# Nanobody design against a Bacillaceae acylphosphatase

A phenylalanine next to a proline marks a surface loop of this Bacillaceae acylphosphatase. That loop joins a helix to a strand, and together they form most of the site.

Target sequence: MKRYHVEVHGNVQGVGFRQFTQSEAVKHNIHGWVRNKSNGVVEIEAEGTPQDMDHFLVAVQEGSPFSTVERLETSDLDSVDHNESFDVRF

Starting nanobody: EVQLVESGGGLVQPGRSLTLSCAASGFTISSKIVGWYRQAPGKQRELVAAIKRGETGYADSVKGRFTISRDNAKNSIYLQMNSLRPEDTALYYCAITVLNRDSSYTWENKIYWGQGTQVTVSS

The two are predicted to dock like this:
């Protein structure tokens, strides 16, 4: 299993990005959560198999149709807080 | 060397139409993220329309009026702008986004920009 903290930079808030991220996570069997940070960053914690994680992160890097993703910053996690789901947090 | 050249801008009356074109050279646009952005005076550059993995996205202010398309054979991107309004006045840029993945935990998208073409909608 891979476990990542991800920060998404760009024009990524107010453009349907959190719902897009949740949809892609369900598609790729990723568990975790996504939220907007006050500094304009979208923050993700994600857990999944290595292959599913690669597919998920490619989709996140491409972004929702109306977003502009400039950069992803990732780091490893020991655990991800989830209940076998992927949630939008506030 | 990647070059993007926009054309088709001009001065038009409200309610009229324009077609913007963007010719790309230096690499092919197939399978890339392509889009049109605009920047009005005193405002930040904003995304107008994009194609990602064959899906299109539009700003709410242009839905139903603007259509983005791509011609891979001509390596060109188009924006059909119908029912133009004064608030559509801006410098329009085509853009191509290339997803970069380096060996670090930081993945940066590279956005290539054209020089821009001015669209002015005025009586």
């Amino acid at each position: 299993m891979k476990r990542y903290h991800v920060e998404v930079h760009g024009n990524v808030q107010g453009v349907g990005f959190r719902q897009f991220t949740q949809s892609e996570a369900v598609k790729h069997n990723i568990h975790g959560w996504v939220r907007n940070k006050s500094n304009g960053v979208v923050e993700i914690e994600a857990e999944g198999t290595p292959q599913d994680m690669d597919h998920f992160l490619v989709a996140v890097q491409e972004g929702s149709p109306f977003s502009t993703v400039e950069r992803l910053e990732t780091s490893d996690l020991d655990s991800v807080d989830h209940n076998e789901s992927f949630d939008v947090r506030f | 060397e990647v070059q993007l050249v926009e054309s088709g801008g001009g001065l038009v009356q409200p309610g009229r139409s324009l077609t913007l074109s963007c010719a790309a050279s230096g690499f092919t646009i197939s399978s890339k993220i392509v889009g049109w952005y605009r920047q009005a005076p005193g405002k930040q550059r904003e995304l107008v329309a994009a194609i990602k993995r064959g899906e299109t996205g539009y700003a709410d202010s242009v839905k139903g009026r603007f259509t983005i398309s791509r011609d891979n054979a001509k390596n060109s991107i188009y924006l059909q702008m119908n029912s133009l309004r004064p608030e559509d006045t801006a410098l329009y840029y085509c853009a191509i986004t290339v997803l970069n993945r380096d060996s670090s935990y930081t993945w940066e998208n590279k956005i290539y920009w054209g020089q821009g073409t001015q669209v002015t909608v005025s009586s």

All structures and outcomes here are computed from predicted interfaces, not measured. Numbering is sequential along each chain rather than following an antibody scheme.

Initially, the binder's Leu47 and Ala59 rest against that phenylalanine, target Phe66. Lys52 in CDR2 hydrogen-bonds to the loop's backbone, while CDR3 pairs with the strand at target Glu70, Leu72 and Thr74. Each variant is compared with the working design, the best so far.

## 1. Y105S/T106Y

Y105S/T106Y scores level with the starting design. In CDR3, Ser105 keeps the backbone pairing with target Thr74 but loses tyrosine's hydrogen bond to Asp76. Binder Tyr106 reaches target Glu73 as well as Arg71, possibly compensating. Neither edit is kept.

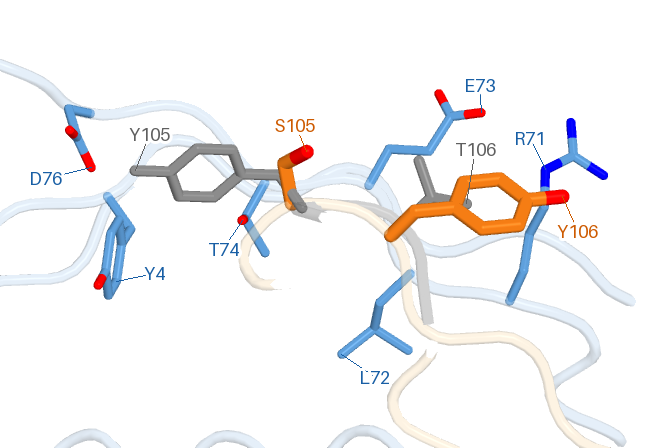
Y105S/T106Y near target Arg71, Glu73, Thr74 and Asp76, with old side chains gray, new ones orange and target residues blue. Dashes in these pictures mark polar contacts in a single prediction; only those that persist from model to model count as bonds in the text.

## 2. Y105S/T106W

Y105S/T106W leaves the modelled interface about as good as before. Tryptophan also spans target Arg71 and Glu73, so aromatic packing may again offset the lost Asp76 bond. The working design stands.

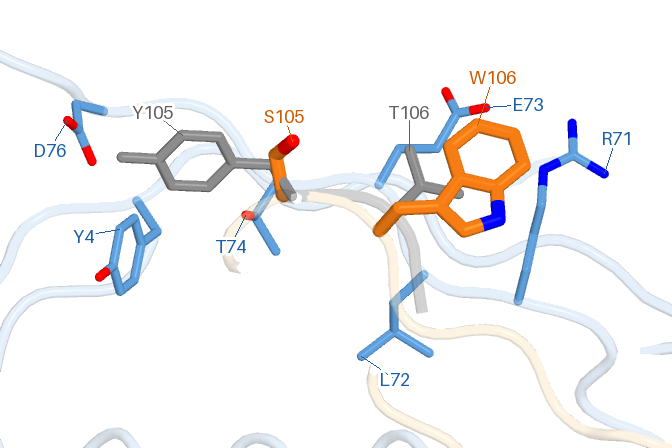
Y105S/T106W near target Arg71, Glu73 and Asp76.

## 3. T106S/W107R

With T106S/W107R, the modelled interface improves. Binder Arg107 preserves tryptophan's packing against target Leu57, Gln61 and Leu72 and adds a salt bridge to target Asp54. Binder Ser106 gives up packing against target Arg71. The charge pair plausibly explains the gain, though neither edit is tested alone. Both carry forward.

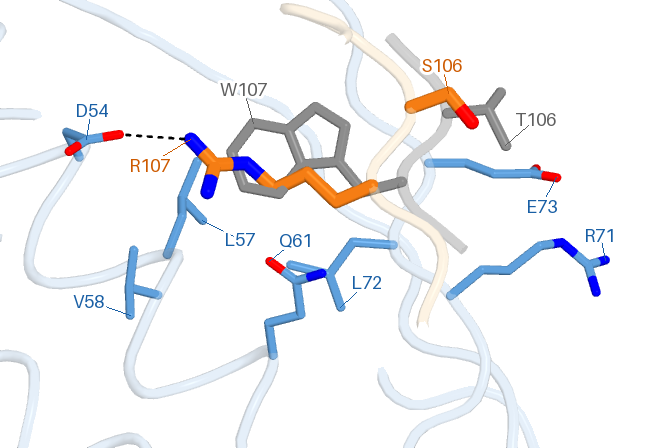
T106S/W107R with target Asp54, Leu57, Gln61, Arg71 and Leu72.

## 4. Y58W/R107V

Y58W/R107V scores below the working design. The short, neutral valine loses target Asp54 and Leu57, and binder Tyr105 shifts from target Thr74 and Asp76 toward Tyr4 and Asp54. Binder position 58 only grazes target Phe66 either way, making valine the likelier cause.

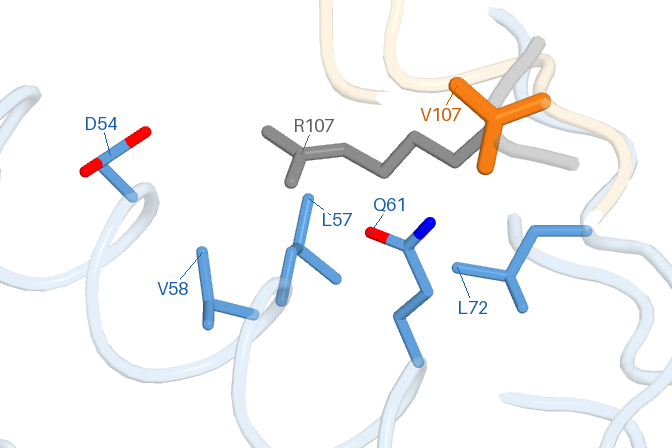
R107V with target Asp54, Leu57, Gln61 and Leu72.

## 5. Y105S/N109L

Y105S/N109L is far less likely to bind, by the model. The binder cannot be placed reliably, so its new contacts are unknown. Leucine lacks the amide through which binder Asn109 bonds to target Gln61 and Val69, a possible cost on top of removing Tyr105.

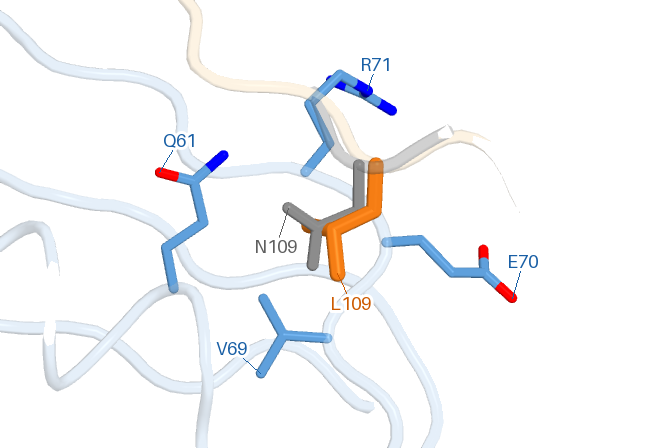
N109L near target Gln61, Val69 and Glu70.

## 6. G54S/E55G

G54S/E55G scores above the working design. Where glycine has no lasting contact, CDR2's Ser54 nestles against target Phe20 and Pro65 and hydrogen-bonds to the Gly63 backbone. Binder position 55 remains peripheral, and Arg53 loses its salt bridge to target Glu24. Serine's contacts may outweigh that loss, but removing the glutamate could also help. Both edits are kept.

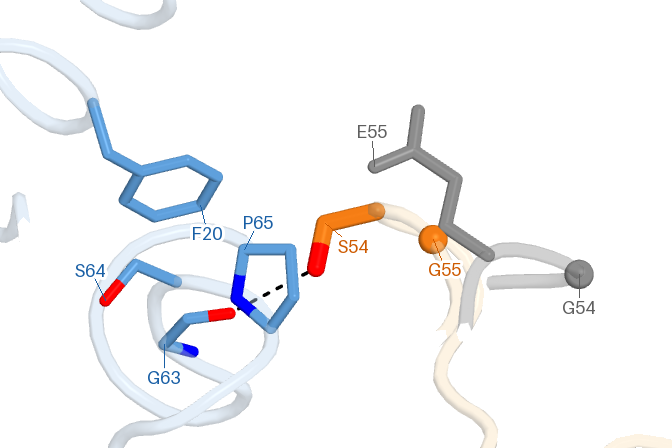
G54S/E55G near target Phe20, Gly63 and Pro65, with the old binder laid onto the new pose.

## 7. A50I/N109Y

A50I/N109Y scores far below the working design. No dependable placement emerges to explain why. Tyrosine may not fit where binder Asn109 bonds to target Gln61 and Val69, and isoleucine may crowd target Pro65, which binder Ala50 only brushes.

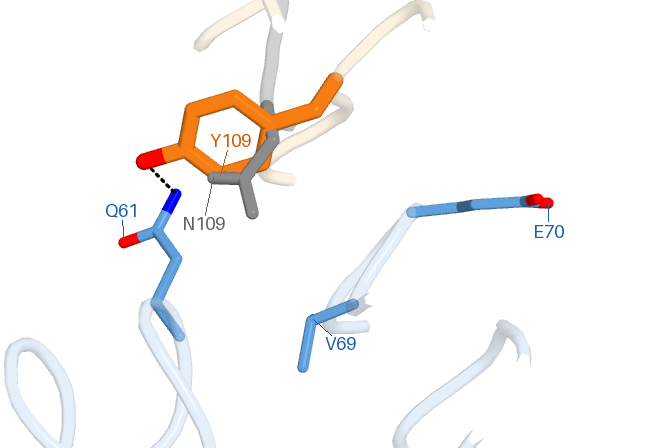
N109Y near target Gln61, Val69 and Glu70.

## 8. R107W/N109Q

Under R107W/N109Q, the modelled interface deteriorates sharply. Tryptophan reaches target Val58 but forfeits the Asp54 salt bridge. Glutamine keeps the backbone pairing with target Glu70 yet loses the bonds to Gln61 and Val69, suggesting that an extra methylene misplaces the amide. Binder Tyr37 and Asn100 also lose hydrogen bonds.

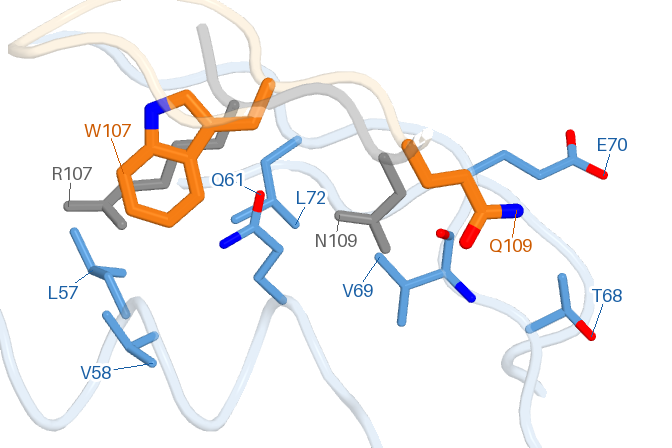
R107W/N109Q with target Val58, Gln61, Val69 and Glu70.

## 9. Y105S/R107W

Y105S/R107W is less likely to bind, by the model. Backbone pairing survives, but the side-chain links to target Asp76 and Asp54 disappear. These carboxylates appear to reward polar partners long enough to reach them.

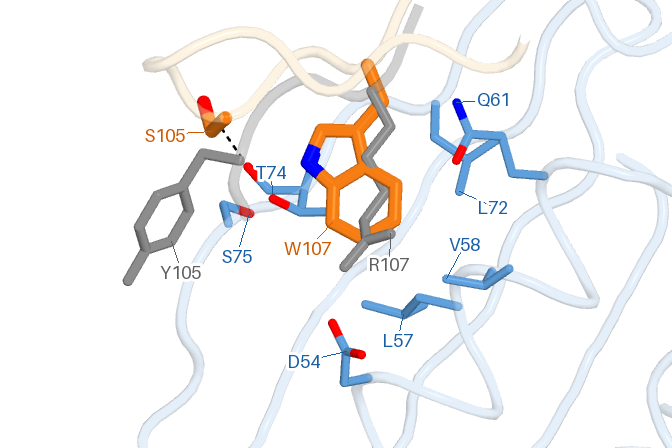
Y105S/R107W near target Asp54, Leu72 and Thr74.

## 10. R107M/N109T

R107M/N109T scores far below the working design. Methionine still lies against target Leu57 and Leu72 but offers Asp54 no charge. Threonine bonds to the target backbone at Val69 and Glu70 but misses Gln61, so it apparently cannot bridge strand and helix as asparagine does.

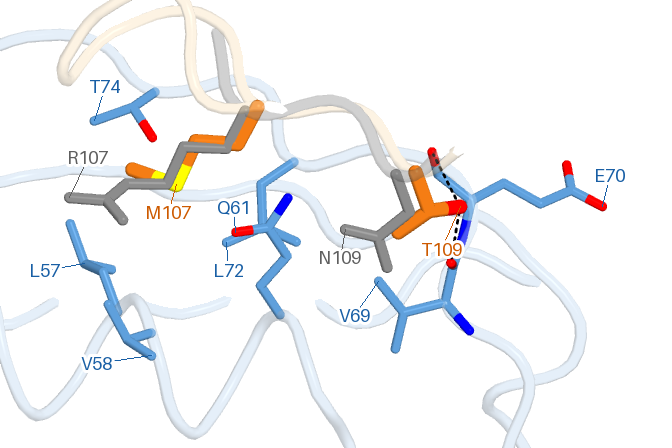
R107M/N109T with target Leu57, Gln61, Val69, Glu70 and Leu72.

## 11. R53Y/G57I

R53Y/G57I makes the modelled interface deteriorate severely. Tyrosine trades the salt bridge with target Glu62 for packing and a backbone hydrogen bond. Isoleucine presses on target Pro65, while binder Lys52 loses target Pro65 and Ser67, and framework Tyr37 loses target Thr68. Added bulk may unseat CDR2.

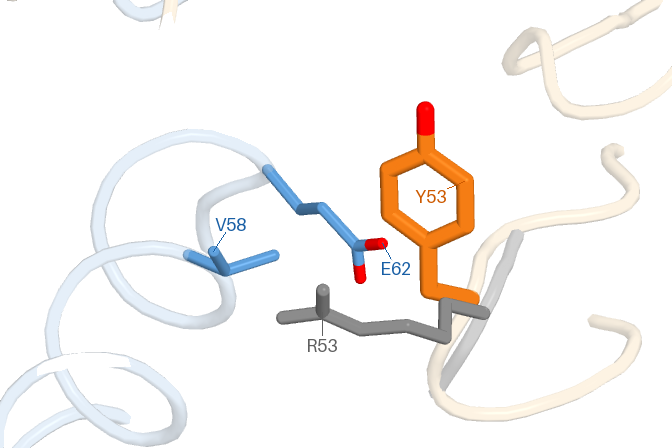
R53Y near target Val58 and Glu62, with the old binder laid onto the new pose.

## 12. S54D/Y105F

S54D/Y105F scores below the working design. The binder's new aspartate loses the bond to target Gly63 and sits near Glu24, where repulsion is likely. Phenylalanine, lacking tyrosine's hydroxyl, no longer engages target Asp76. Either change could account for the decline.

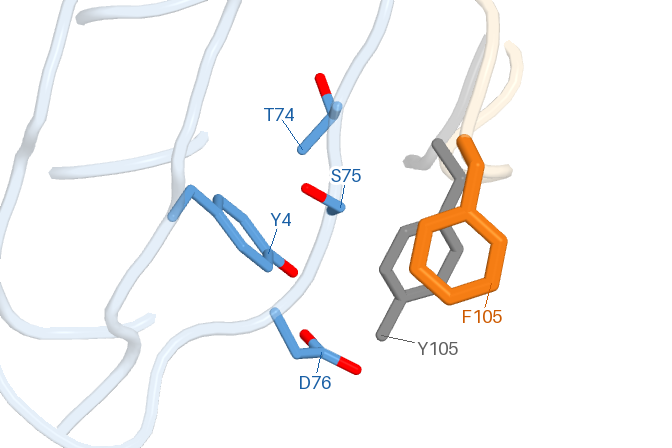
Y105F near target Tyr4, Thr74 and Asp76.

## 13. N100G/S106T

N100G/S106T is more likely to bind, by the model. Binder position 100 keeps its backbone bond to target Gln61, and 106 still only skims target Leu72. Binder Tyr105 gains a backbone bond to target Thr74, while binder Arg101 leaves target Val58. These small shifts do not clearly explain the gain. Both edits join the working design.

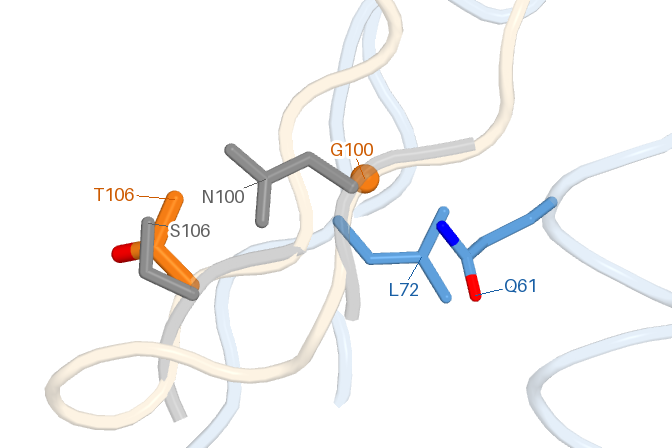
N100G/S106T near target Gln61 and Leu72.

## 14. G100N/Y105P

With G100N/Y105P, the modelled interface deteriorates. Proline retains backbone bonding to target Thr74 but loses the packing there and all contact with Asp76. Asparagine bonds to target Gln61 just as glycine does, though this reversal may also contribute.

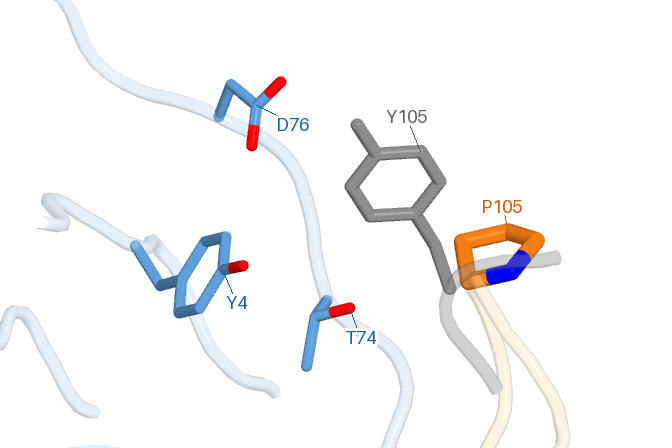
Y105P near target Tyr4, Thr74 and Asp76.

## 15. K52G/Y105T

K52G/Y105T scores far below the working design. Removing lysine erases hydrogen bonds to the target backbone at Glu62, Ser64 and Ser67, and binder Ser54 releases target Phe20 and Gly63. Lysine's amine suits backbone carbonyls and probably anchors CDR2, although threonine's loss of target Asp76 may share the blame.

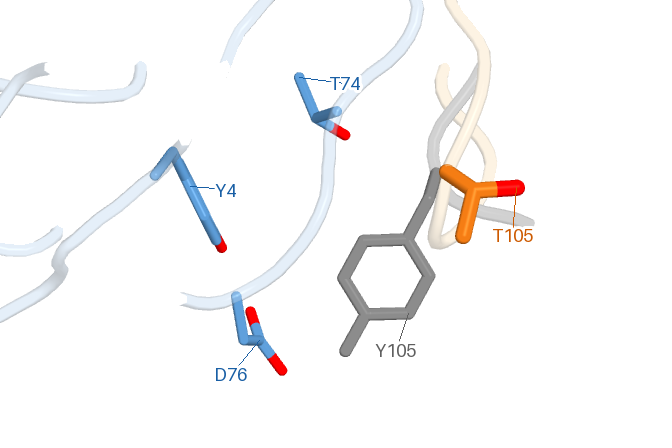
Y105T near target Tyr4, Thr74 and Asp76.

## 16. G55D/L99P

G55D/L99P is much less likely to bind, by the model. Proline loses leucine's contact with target Glu62 and may distort CDR3. Aspartate meets target Pro65, while binder Ser54 loses target Phe20 and Gly63. A new salt bridge from binder Arg101 to target Asp54 does not rescue the variant.

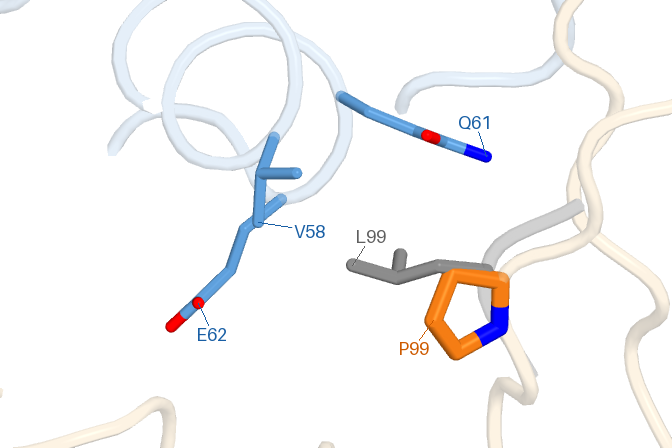
L99P near target Val58, Gln61 and Glu62.

## 17. S54Y/N109M

After S54Y/N109M, the modelled interface deteriorates greatly. Tyrosine lies against target Phe20, Ala59 and Glu62 without bonding to Gly63. Methionine touches target Gln61 and Val69 without bonding to either. Packing seems a poor substitute for these hydrogen bonds.

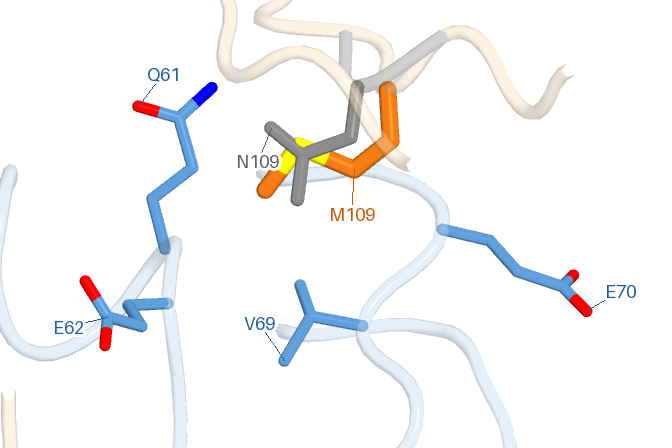
N109M near target Gln61, Val69 and Glu70.

## 18. G57L/E108Y

G57L/E108Y scores far below the working design. Tyrosine leaves target Arg71 and makes a backbone bond to Gln61. Leucine settles on target Pro65 and Phe66, and binder Tyr37 and Lys52 lose the same contacts as in variant 11. That repetition suggests binder position 57 has little room.

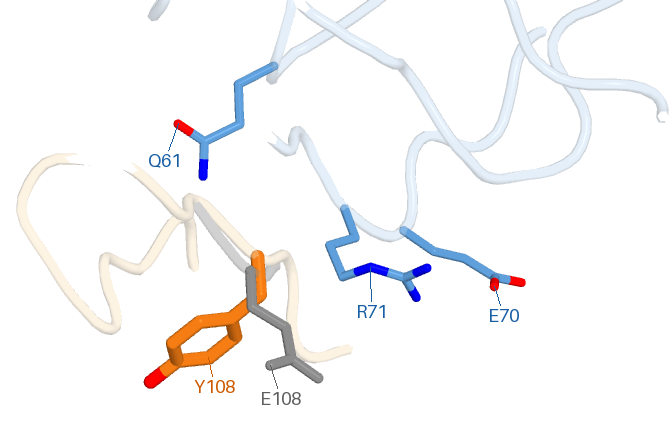
E108Y near target Gln61, Glu70 and Arg71.

## 19. S54G/Y105S

S54G/Y105S is less likely to bind, by the model. Glycine gives up target Phe20, Gly63 and Pro65, and serine retains only the backbone pairing with target Thr74. Unlike in variants 1 and 2, no aromatic at binder position 106 offers possible compensation.

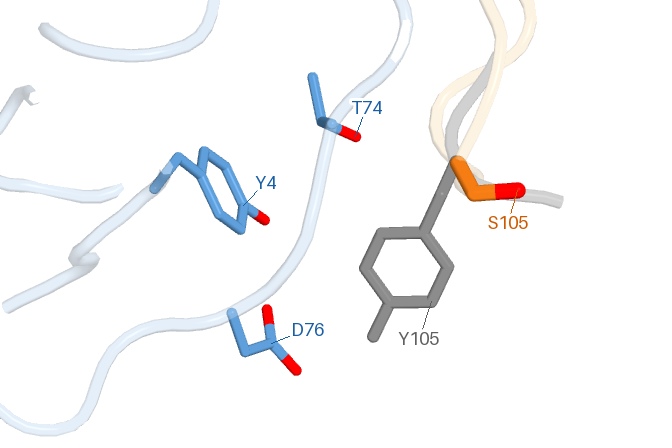
Y105S near target Tyr4, Thr74 and Asp76.

## The resulting design

Variant 13 is the overall best and scores far above the start, with a confidently predicted interface. It carries G54S/E55G/N100G/W107R, position 106 having returned to threonine.

Final sequence: EVQLVESGGGLVQPGRSLTLSCAASGFTISSKIVGWYRQAPGKQRELVAAIKRSGTGYADSVKGRFTISRDNAKNSIYLQMNSLRPEDTALYYCAITVLGRDSSYTRENKIYWGQGTQVTVSS

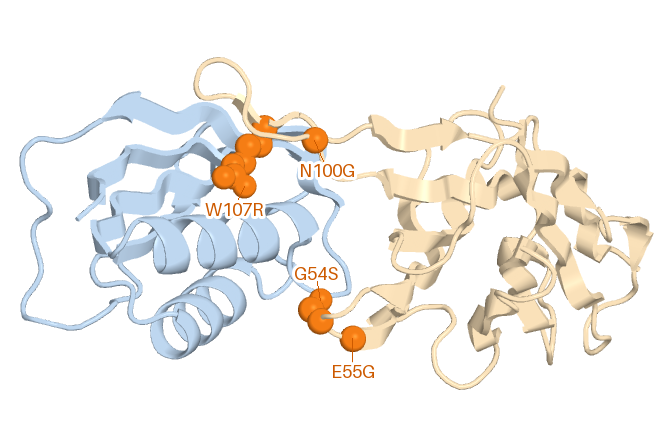
The final complex, with the target pale blue, the binder pale orange and side chains that differ from the start as orange spheres.

## What this target wants

The predictions favor a CDR3 paired with the target strand, with side chains that reach specific polar partners. Binder Arg107 combines packing with a salt bridge to target Asp54, and binder Asn109 links target Gln61 to Val69. Binder Tyr105 reaches target Asp76, and is replaced without cost only alongside an aromatic at 106.

At the target loop, they favor binder Lys52 and a small, polar Ser54 bonding to backbone, supported by framework Tyr37 and Leu47. Glycines at binder positions 55 and 100 accompany gains.

Because edits come in pairs, these preferences remain inferences. On the binder, the predictions argue against replacing Asn109 or Lys52, removing the charge at 107, or putting bulk at 57, proline at 99, or an acidic or aromatic side chain at 54.